Biochemist: The design is an antibody Fv against a carboxypeptidase-like regulatory domain-containing protein from Filimonas zeae.

The target sequence is MLSGHVTTIYGAPLAGVQVNVVGYNLQTYTDGQGFYLFTNVPAAATKLFFNFIGYYPYEYLLNPFSHIYNLEMEWYTDEEWIFGSKKNNLVN

The starting design is VH: QVQLQESGPGLVAPSQSLSITCTVSGFSLTSYFVNWVRQPPGKGLEWLGMIFDDGRTLYNSALKSRLSISKDNSKSQVFLKMNSLHTDDTARYYCARVKQNSLEYWGQGTTLTVSS VL: DIVLTQSPASLSASVGETVTITCRASGNIYNVLAWYQQKQGKSPQLLVYSGSNLADGVPSRFSGSGSGTQYSLKINSLQPEDFGSYYCQHAYLRYITFGGGTKLEIK

Computed backbone of the complex, before any changes:
């Protein structure tokens, strides 16, 4: 069983985030409080993948000692700042 | 009931600017993202950009220099503006709401013709 | 940027036939893929999200499959209302990108 909460970098819950068990056809979505739950996860699973339209995707390595994986997601931006420069936001 | 409806000028001359309004009902613009998509006659779908619930925007990189998306939350309206129109901008323009990384609700679209 | 290539671009089929439309991504999109149907003169309608999940009200004769870079939409036992255009779409990374479309025409 794996679960967690997904929020913005400011702590606001994100609903509708896709959470995949990588390498399996197994996915769920966060609810209105940003909560997701997998009741059964294959023992060979090693990663979770998080995607939400307009946000940077994230790959989380599974740890055999943890069943809770919380994530703060960062959104994309194209806007430049008036008083300073923000370098290109896309660094993989 | 979720609805989106586009309205625009219909016909515009080249080099002028476009302004199209998406009026939404059944949901709040402070809680959902709205996207713009266009379709030239007989051609496929092209994503133009989106506006987030908090007002941040993201644009198709090929069109970014000519696009501006804004909204008025109190009027339930999203605005698409495009400068320096070409005849290639002739298309049907749609607004759509995001759910689960997909565009679940679409407006009927409005046709823009760019012609001298 | 990840490009979607749909094939075929057009397809003729008869009512009752089974057809498959493919969508290839230039890189892994982790099932962040949707399928849309567009009937002539109408707005697109969501059929499938997350690679294989049917949207509400979509008939079970539609199915999506695939993973990684290869995705398919299958339509079993075509009905008269199924003719039109079909588009795949990904929302991986910062962009929404559509495939080029597949026209499905009556034979």
């Amino acid at each position: 069983m794996l679960s967690g909460h997904v929020t913005t970098i400011y702590g606001a819950p994100l609903a509708g985030v896709q959470v995949n068990v990588v390498g399996y056809n197994l996915q769920t979505y966060t609810d209105g409080q940003g909560f997701y739950l997998f009741t059964n996860v294959p023992a060979a699973a090693t990663k979770l993948f998080f995607n939400f339209i307009g946000y940077y995707p994230y790959e989380y390595l599974l740890n055999p000692f943890s069943h809770i994986y919380n994530l703060e997601m960062e959104w994309y931006t194209d806007e430049e700042w008036i008083f300073g420069s923000k370098k290109n936001n896309l660094v993989n | 009931q979720v609805q989106l409806q586009e309205s625009g000028p219909g016909l515009v001359a080249p080099s002028q600017s476009l302004s199209i309004t998406c009026t939404v009902s059944g949901f709040s613009l402070t809680s959902y993202f709205v996207n713009w998509v266009r379709q030239p006659p007989g051609k496929g779908l092209e994503w133009l950009g989106m506006i987030f619930d908090d007002g941040r925007t993201l644009y198709n990189s090929a069109l970014k220099s000519r696009l501006s998306i804004s909204k008025d939350n109190s009027k339930s309206q999203v605005f698409l503006k495009m400068n320096s129109l070409h005849t290639d901008d002739t298309a049907r323009y749609y607004c759509a709401r995001v759910k689960q990384n997909s565009l679940e609700y679409w407006g009927q679209g409005t046709t823009l013709t760019v012609s001298s | 940027d990840i490009v979607l290539t749909q094939s075929p671009a057009s397809l003729s089929a008869s009512v009752g036939e089974t057809v498959t439309i493919t969508c290839r991504a230039s890189g892994n999109i982790y099932n962040v893929l949707a399928w849309y149907q567009q009937k002539q003169g109408k707005s697109p309608q969501l059929l499938v999200y997350s690679g294989s999940n049917l949207a509400d009200g979509v008939p079970s004769r539609f199915s999506g499959s695939g993973s990684g870079t290869q995705y398919s939409l299958k339509i079993n036992s075509l009905q008269p209302e199924d003719f039109g255009s079909y588009y795949c779409q990904h929302a991986y990374l910062r962009y929404i990108t559509f495939g080029g479309g597949t026209k499905l025409e009556i034979k």

How does it sit?

Structural biologist: The structures and binding effects here, however plausible, are computed rather than measured. Numbering runs sequentially along each chain, and antibody residues carry a heavy-chain or light-chain label.

Target I53 is surrounded by heavy-chain F33, M50 and V98 and light-chain A91 and I96. Light-chain CDR1 and CDR2 meet the target's strands around Q18, Q27 and Y29, while heavy-chain CDR2 and light-chain CDR3 reach target W75 and Y76.

Biochemist: Is the mutant with light-chain L93K and Y95T a stronger binder than the starting design?

Structural biologist: Yes, it is predicted to be stronger, and both mutations stay. In CDR3, the lysine keeps leucine's contact with target P57 and trades a backbone hydrogen bond to target Y76 for contacts with the target's terminal V91 and N92. Neither residue at light-chain 95 holds on to the target. Longer reach may help, but either mutation could be responsible.

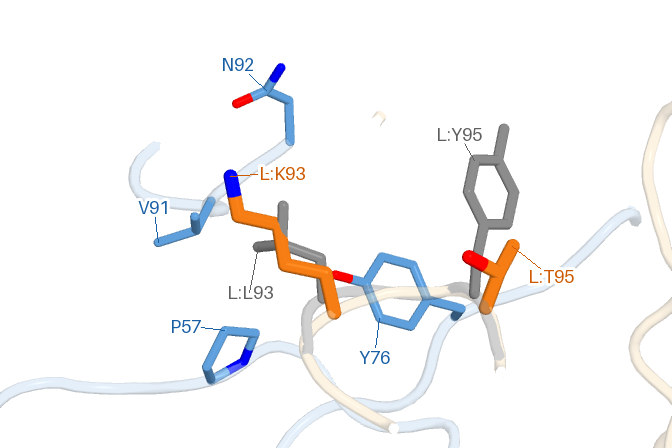
Light-chain L93K and Y95T with target P57, Y76, V91 and N92, showing old side chains in gray, new ones in orange and the target in blue. Each close-up shows one of several predicted models, with close polar atoms joined by dashes; a bond that most other predictions lack is treated as absent in the text.

Biochemist: Do light-chain V32N and R94D reduce affinity?

Structural biologist: No, predicted affinity increases, so both are kept. In CDR1, valine lay against target N51, whereas asparagine only grazes it and Q18. Aspartate still touches target Y76 but gives up arginine's backbone hydrogen bond there and its salt bridge to target D78. Those losses hardly explain a gain, though a new backbone hydrogen bond between light-chain K93 and target G54 may contribute.

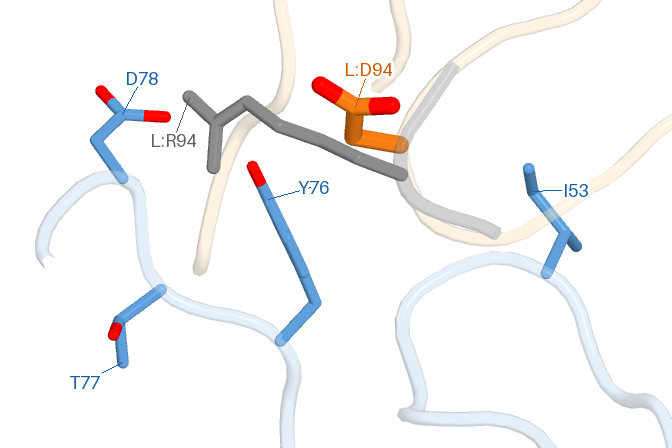
Light-chain R94D with target I53, Y76, T77 and D78.

Biochemist: What do light-chain A91Y and T95Y do to affinity?

Structural biologist: They lower it in the prediction, and are dropped. The alanine nestles against target I53 and hydrogen-bonds through its backbone to target N51; tyrosine loses both interactions. Light-chain 95 also loses a faint touch on target I53. The ring at light-chain 91 may be too bulky, though it isn't tested alone.

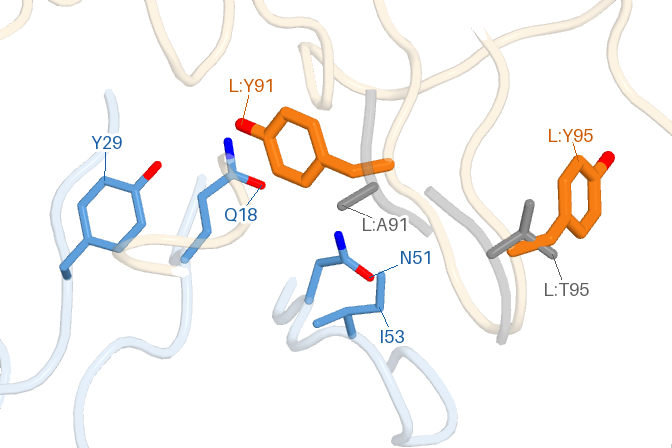
Light-chain A91Y and T95Y with target Q18, Y29, N51 and I53.

Biochemist: After heavy-chain L58I and light-chain S50E, does the antibody bind more or less avidly?

Structural biologist: Less avidly, the model suggests, so neither stays. Both lie in CDR2 loops. The isoleucine brushes target I53 instead of G54 and Y76, and glutamate keeps serine's hydrogen bonds to target Q27 and Y29. The contacts don't explain the decline.

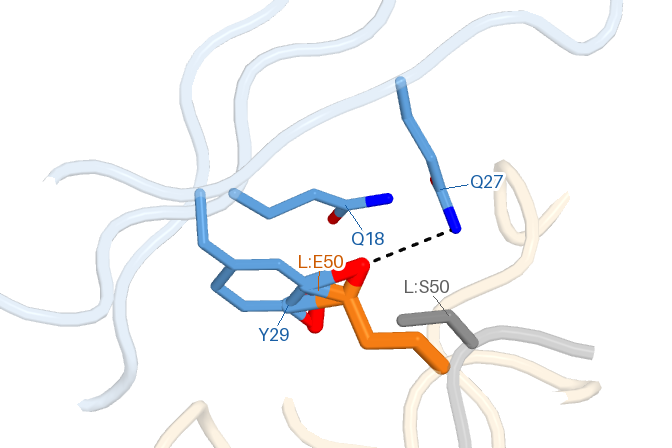
Light-chain S50E with target Q18, Q27 and Y29.

Biochemist: Are light-chain Y30I and Y92D an upgrade?

Structural biologist: No, a predicted downgrade, and we leave them. Isoleucine keeps target F49 and reaches N20, but loses V22 and the backbone hydrogen bond to Q18. Aspartate gives up tyrosine's contact with target P57, and neighbouring light-chain A91 loses its bond to target N51. Broad rings probably cover these nonpolar residues better.

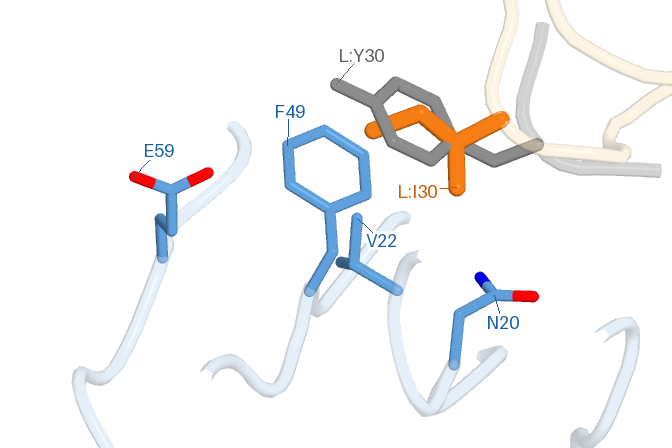
Light-chain Y30I with target N20, V22, F49 and E59.

Biochemist: Is the mutant with heavy-chain Q100R and light-chain K93L stronger than the best design so far?

Structural biologist: No, it is predicted to be equivalent and isn't adopted. In heavy-chain CDR3, arginine rests on target Y29 as glutamine does. Leucine loses target P57 but retains Y56, Y76 and the backbone bond to G54, so lysine's charge looks dispensable.

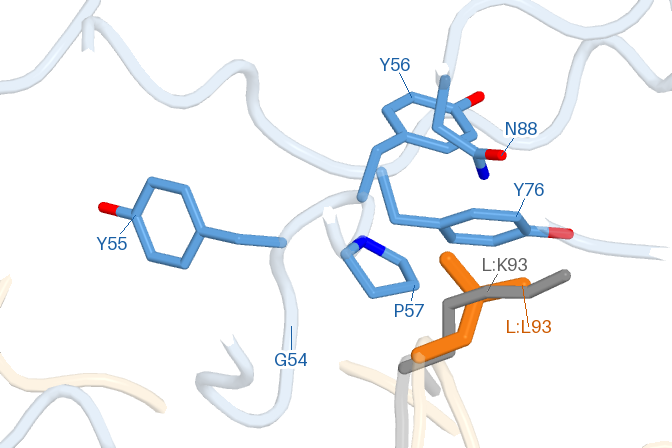
Light-chain K93L with target G54, Y55, Y56, P57 and Y76.

Biochemist: Do heavy-chain Q100V and light-chain D94L reduce affinity?

Structural biologist: Yes, modelled affinity decreases, and both are discarded. Valine still meets target Y29, and leucine adds target Y55 and Y56 to aspartate's Y76 contact. However, light-chain K93 loses its backbone bond to target G54, and heavy-chain F52 leaves target I53. The added hydrophobic contact may come at the cost of the loop's fit.

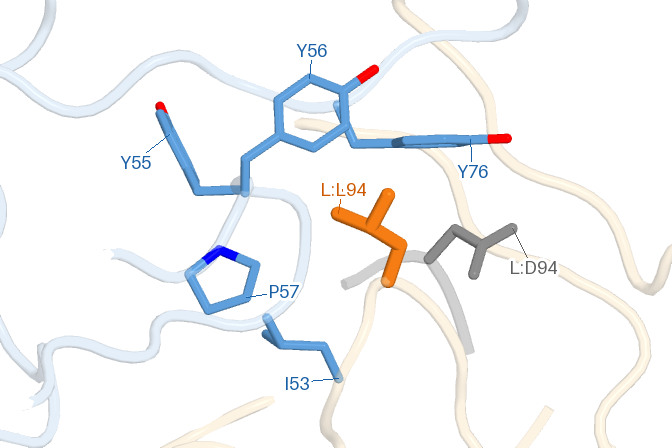
Light-chain D94L with target I53, Y55, Y56, P57 and Y76.

Biochemist: What does light-chain N31Y do to affinity?

Structural biologist: It raises predicted affinity and is carried forward. This CDR1 asparagine hydrogen-bonded to target N25; tyrosine instead spreads across Y24, N25 and Q27, while light-chain S52 picks up a bond to target N25. This mutation stands alone and earns the credit, probably through broader coverage, even though heavy-chain K64 loses a salt bridge to target D78.

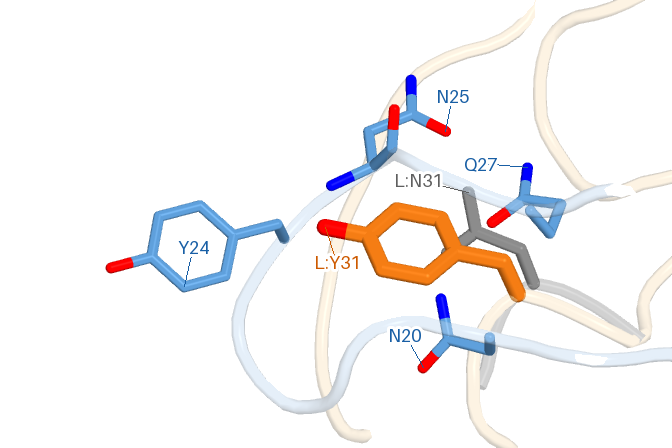
Light-chain N31Y with target N20, Y24, N25 and Q27.

Biochemist: After heavy-chain V98L and light-chain I29L, is binding more or less avid?

Structural biologist: More avid, by prediction, and both are retained. By now the CDR3 valine has no lasting target contact, while the longer leucine just reaches target I53. Light-chain 29 stays off the target either way. Better filling beside target I53 is plausible, but the evidence is thin.

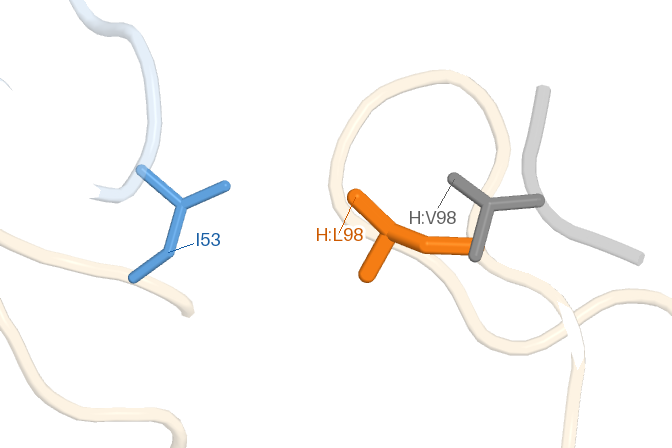
Heavy-chain V98L with target I53.

Biochemist: Are heavy-chain Q100E and light-chain N53T an upgrade?

Structural biologist: No, more of a predicted sidegrade, so neither is taken. Glutamate preserves the contact with target Y29, and light-chain 53, in CDR2, remains out of contact. Together with the arginine mutant, this suggests little charge preference at heavy-chain 100.

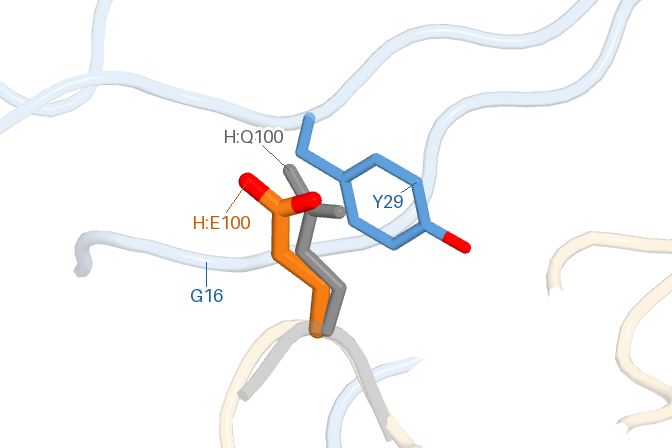
Heavy-chain Q100E with target G16 and Y29.

Biochemist: Is the mutant with heavy-chain Y59T and light-chain Y31L stronger than the best design so far?

Structural biologist: No, it is predicted to be weaker and is set aside. Heavy-chain 59 makes no persistent contact before or after. Leucine keeps target N25 and Q27 but misses Y24, and light-chain S52 loses its bond to target N25. Hydrophobicity alone may not replace the ring's reach.

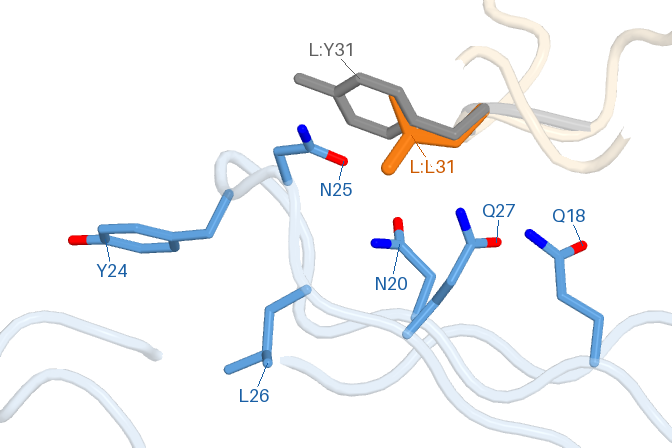
Light-chain Y31L with target N20, Y24, N25 and Q27.

Biochemist: Do heavy-chain F52Y and T57H reduce affinity?

Structural biologist: No, computed affinity seems steady, and we keep neither. In CDR2, tyrosine retains target W75 and exchanges phenylalanine's packing against I53 for hydrogen bonds to the I53 and G54 backbone. Histidine, like threonine, only skims target W75. The new bonds may merely repay the lost packing and the cost of shedding water.

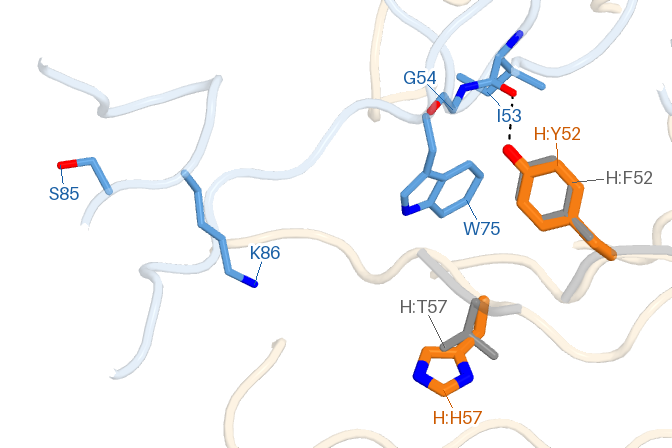
Heavy-chain F52Y and T57H with target I53, G54 and W75.

Biochemist: What do light-chain Y31F and N32D do to affinity?

Structural biologist: Nothing meaningful in the prediction, so the design stays as it is. Phenylalanine covers the same target Y24, N25 and Q27, suggesting the ring matters more than the hydroxyl. Aspartate turns asparagine's glancing contacts into packing against target Q18 and hydrogen bonds to Y29 and N51, perhaps offset by the cost of burying a charge.

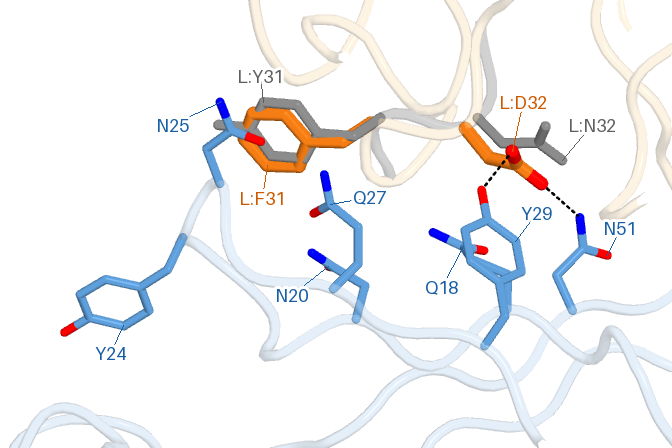
Light-chain Y31F and N32D with target Q18, Y24, N25, Q27, Y29 and N51.

Biochemist: After heavy-chain F52Y and R56F, is binding more or less avid?

Structural biologist: Apparently neither; predicted binding is unchanged, and they aren't kept. Tyrosine again bonds to the target's I53 and G54 backbone. Arginine's hydrogen bond to target Y55 and contact with W75 disappear, with phenylalanine offering no replacement. Those contacts seem expendable, unless the tyrosine compensates.

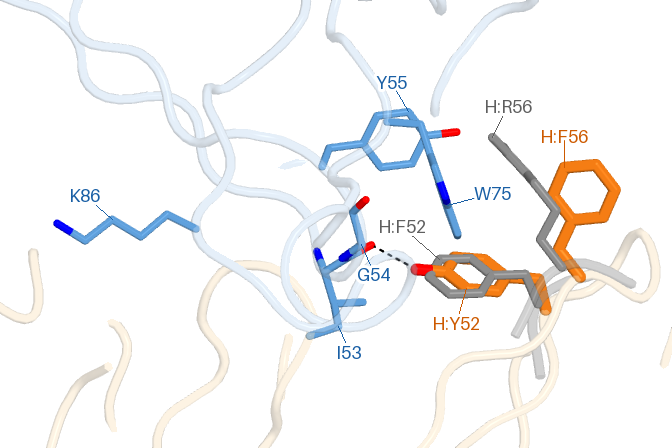
Heavy-chain F52Y and R56F with target I53, G54, Y55 and W75.

Biochemist: Are light-chain Y31N and K93G an upgrade?

Structural biologist: No, a large predicted downgrade, and both are rejected. Asparagine regains its bond to target N25 but abandons Y24, undoing an earlier gain. Glycine keeps the backbone bond to target G54 but has no side chain to cover P57 and Y76, and may loosen the loop. Both losses probably contribute.

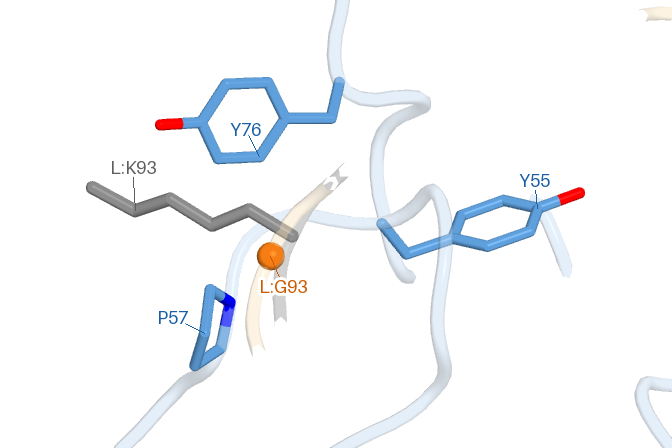
Light-chain K93G with target Y55, P57 and Y76.

Biochemist: Is the mutant with heavy-chain F33H and E104D stronger than the best design so far?

Structural biologist: No, the prediction is equivalent, so we pass on it. In CDR1, histidine only brushes target F52, which phenylalanine lay against, and heavy-chain 104 stays clear of the target. Heavy-chain N101 gains bonds to the target's N51 and I53 backbone, possibly balancing the lighter packing.

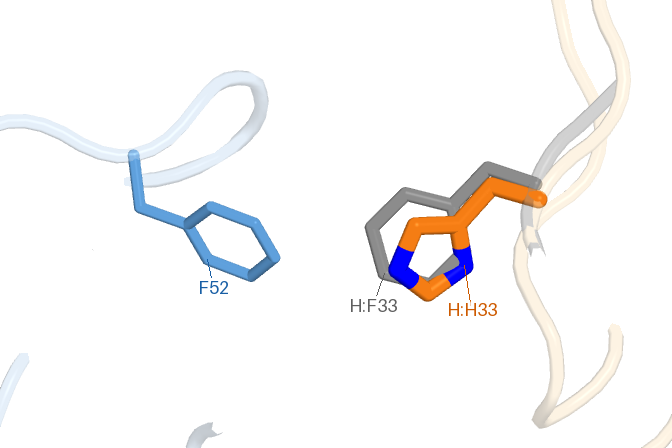
Heavy-chain F33H with target F52.

Biochemist: Do light-chain Y92H and K93L reduce affinity?

Structural biologist: No, predicted affinity holds steady, and neither is adopted. Histidine touches target P57 more lightly than tyrosine, while leucine preserves lysine's contacts with target G54, P57 and Y76. A smaller ring seems tolerable, and a substantial aliphatic stretch appears sufficient at light-chain 93.

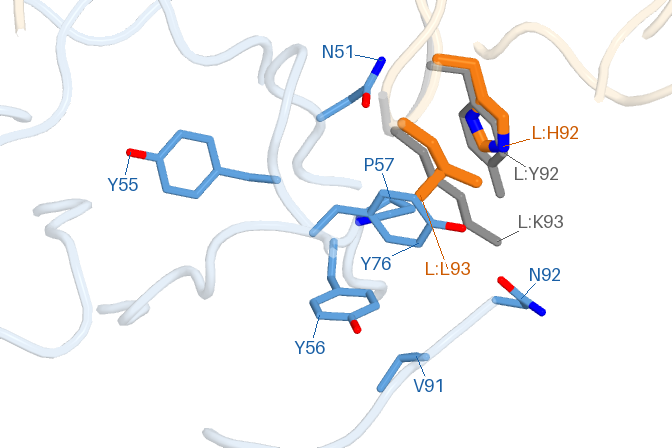
Light-chain Y92H and K93L with target N51, Y56, P57 and Y76.

Biochemist: What do heavy-chain F33H and S102H do to affinity?

Structural biologist: They raise it in the model, and both stay. Heavy-chain H33 again has a lighter hold on target F52, and heavy-chain 102 makes no stable contact as either residue. Nearby, heavy-chain L98 settles against target F52 and I53, and heavy-chain Q100 reaches target G16. Since F33H was neutral with another partner, S102H may help by reshaping CDR3, though it is never isolated.

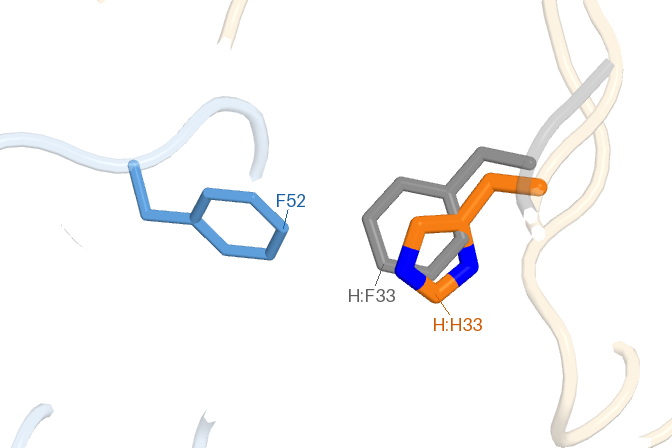
Heavy-chain F33H with target F52.

Biochemist: Which design comes out best overall?

Structural biologist: That last mutant, with a confidently modelled interface and predicted binding far better than the start. It carries heavy-chain F33H, V98L and S102H, and light-chain I29L, N31Y, V32N, L93K, R94D and Y95T.

Its sequence is VH: QVQLQESGPGLVAPSQSLSITCTVSGFSLTSYHVNWVRQPPGKGLEWLGMIFDDGRTLYNSALKSRLSISKDNSKSQVFLKMNSLHTDDTARYYCARLKQNHLEYWGQGTTLTVSS VL: DIVLTQSPASLSASVGETVTITCRASGNLYYNLAWYQQKQGKSPQLLVYSGSNLADGVPSRFSGSGSGTQYSLKINSLQPEDFGSYYCQHAYKDTITFGGGTKLEIK

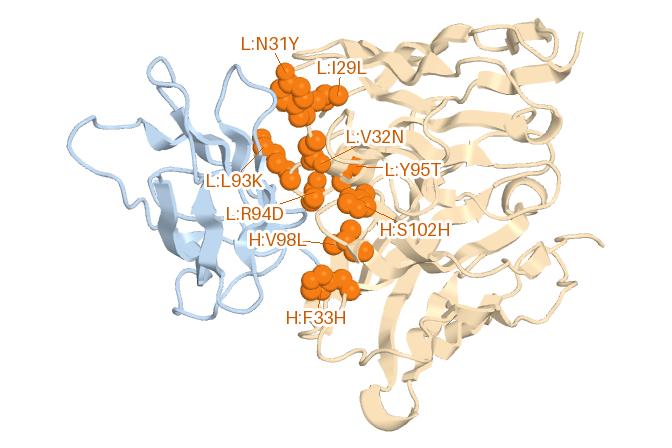
The final complex, with the target in pale blue, the antibody in pale orange and the changed side chains as orange spheres.

Biochemist: So what does this target want from a binder?

Structural biologist: The predictions favor a hydrophobic enclosure around target I53, formed by heavy-chain M50, F52, L58 and L98 with light-chain I96 and a small residue at light-chain 91. Hydrogen bonds from heavy-chain N101 and light-chain S50, A91 and K93 secure the target's backbone and polar side chains.

The clearest preference is an aromatic ring at light-chain 31, over target Y24, N25 and Q27. Paired mutations also point to rings at light-chain 30 and 92, facing target F49 and P57, and to lysine or leucine at light-chain 93, covering target P57 and Y76.

The predictions argue against bulk at light-chain 91, glycine at light-chain 93, losing those rings, and perhaps leucine at light-chain 94. Extra hydrogen bonds or a charge at heavy-chain 100 bring no evident predicted gain.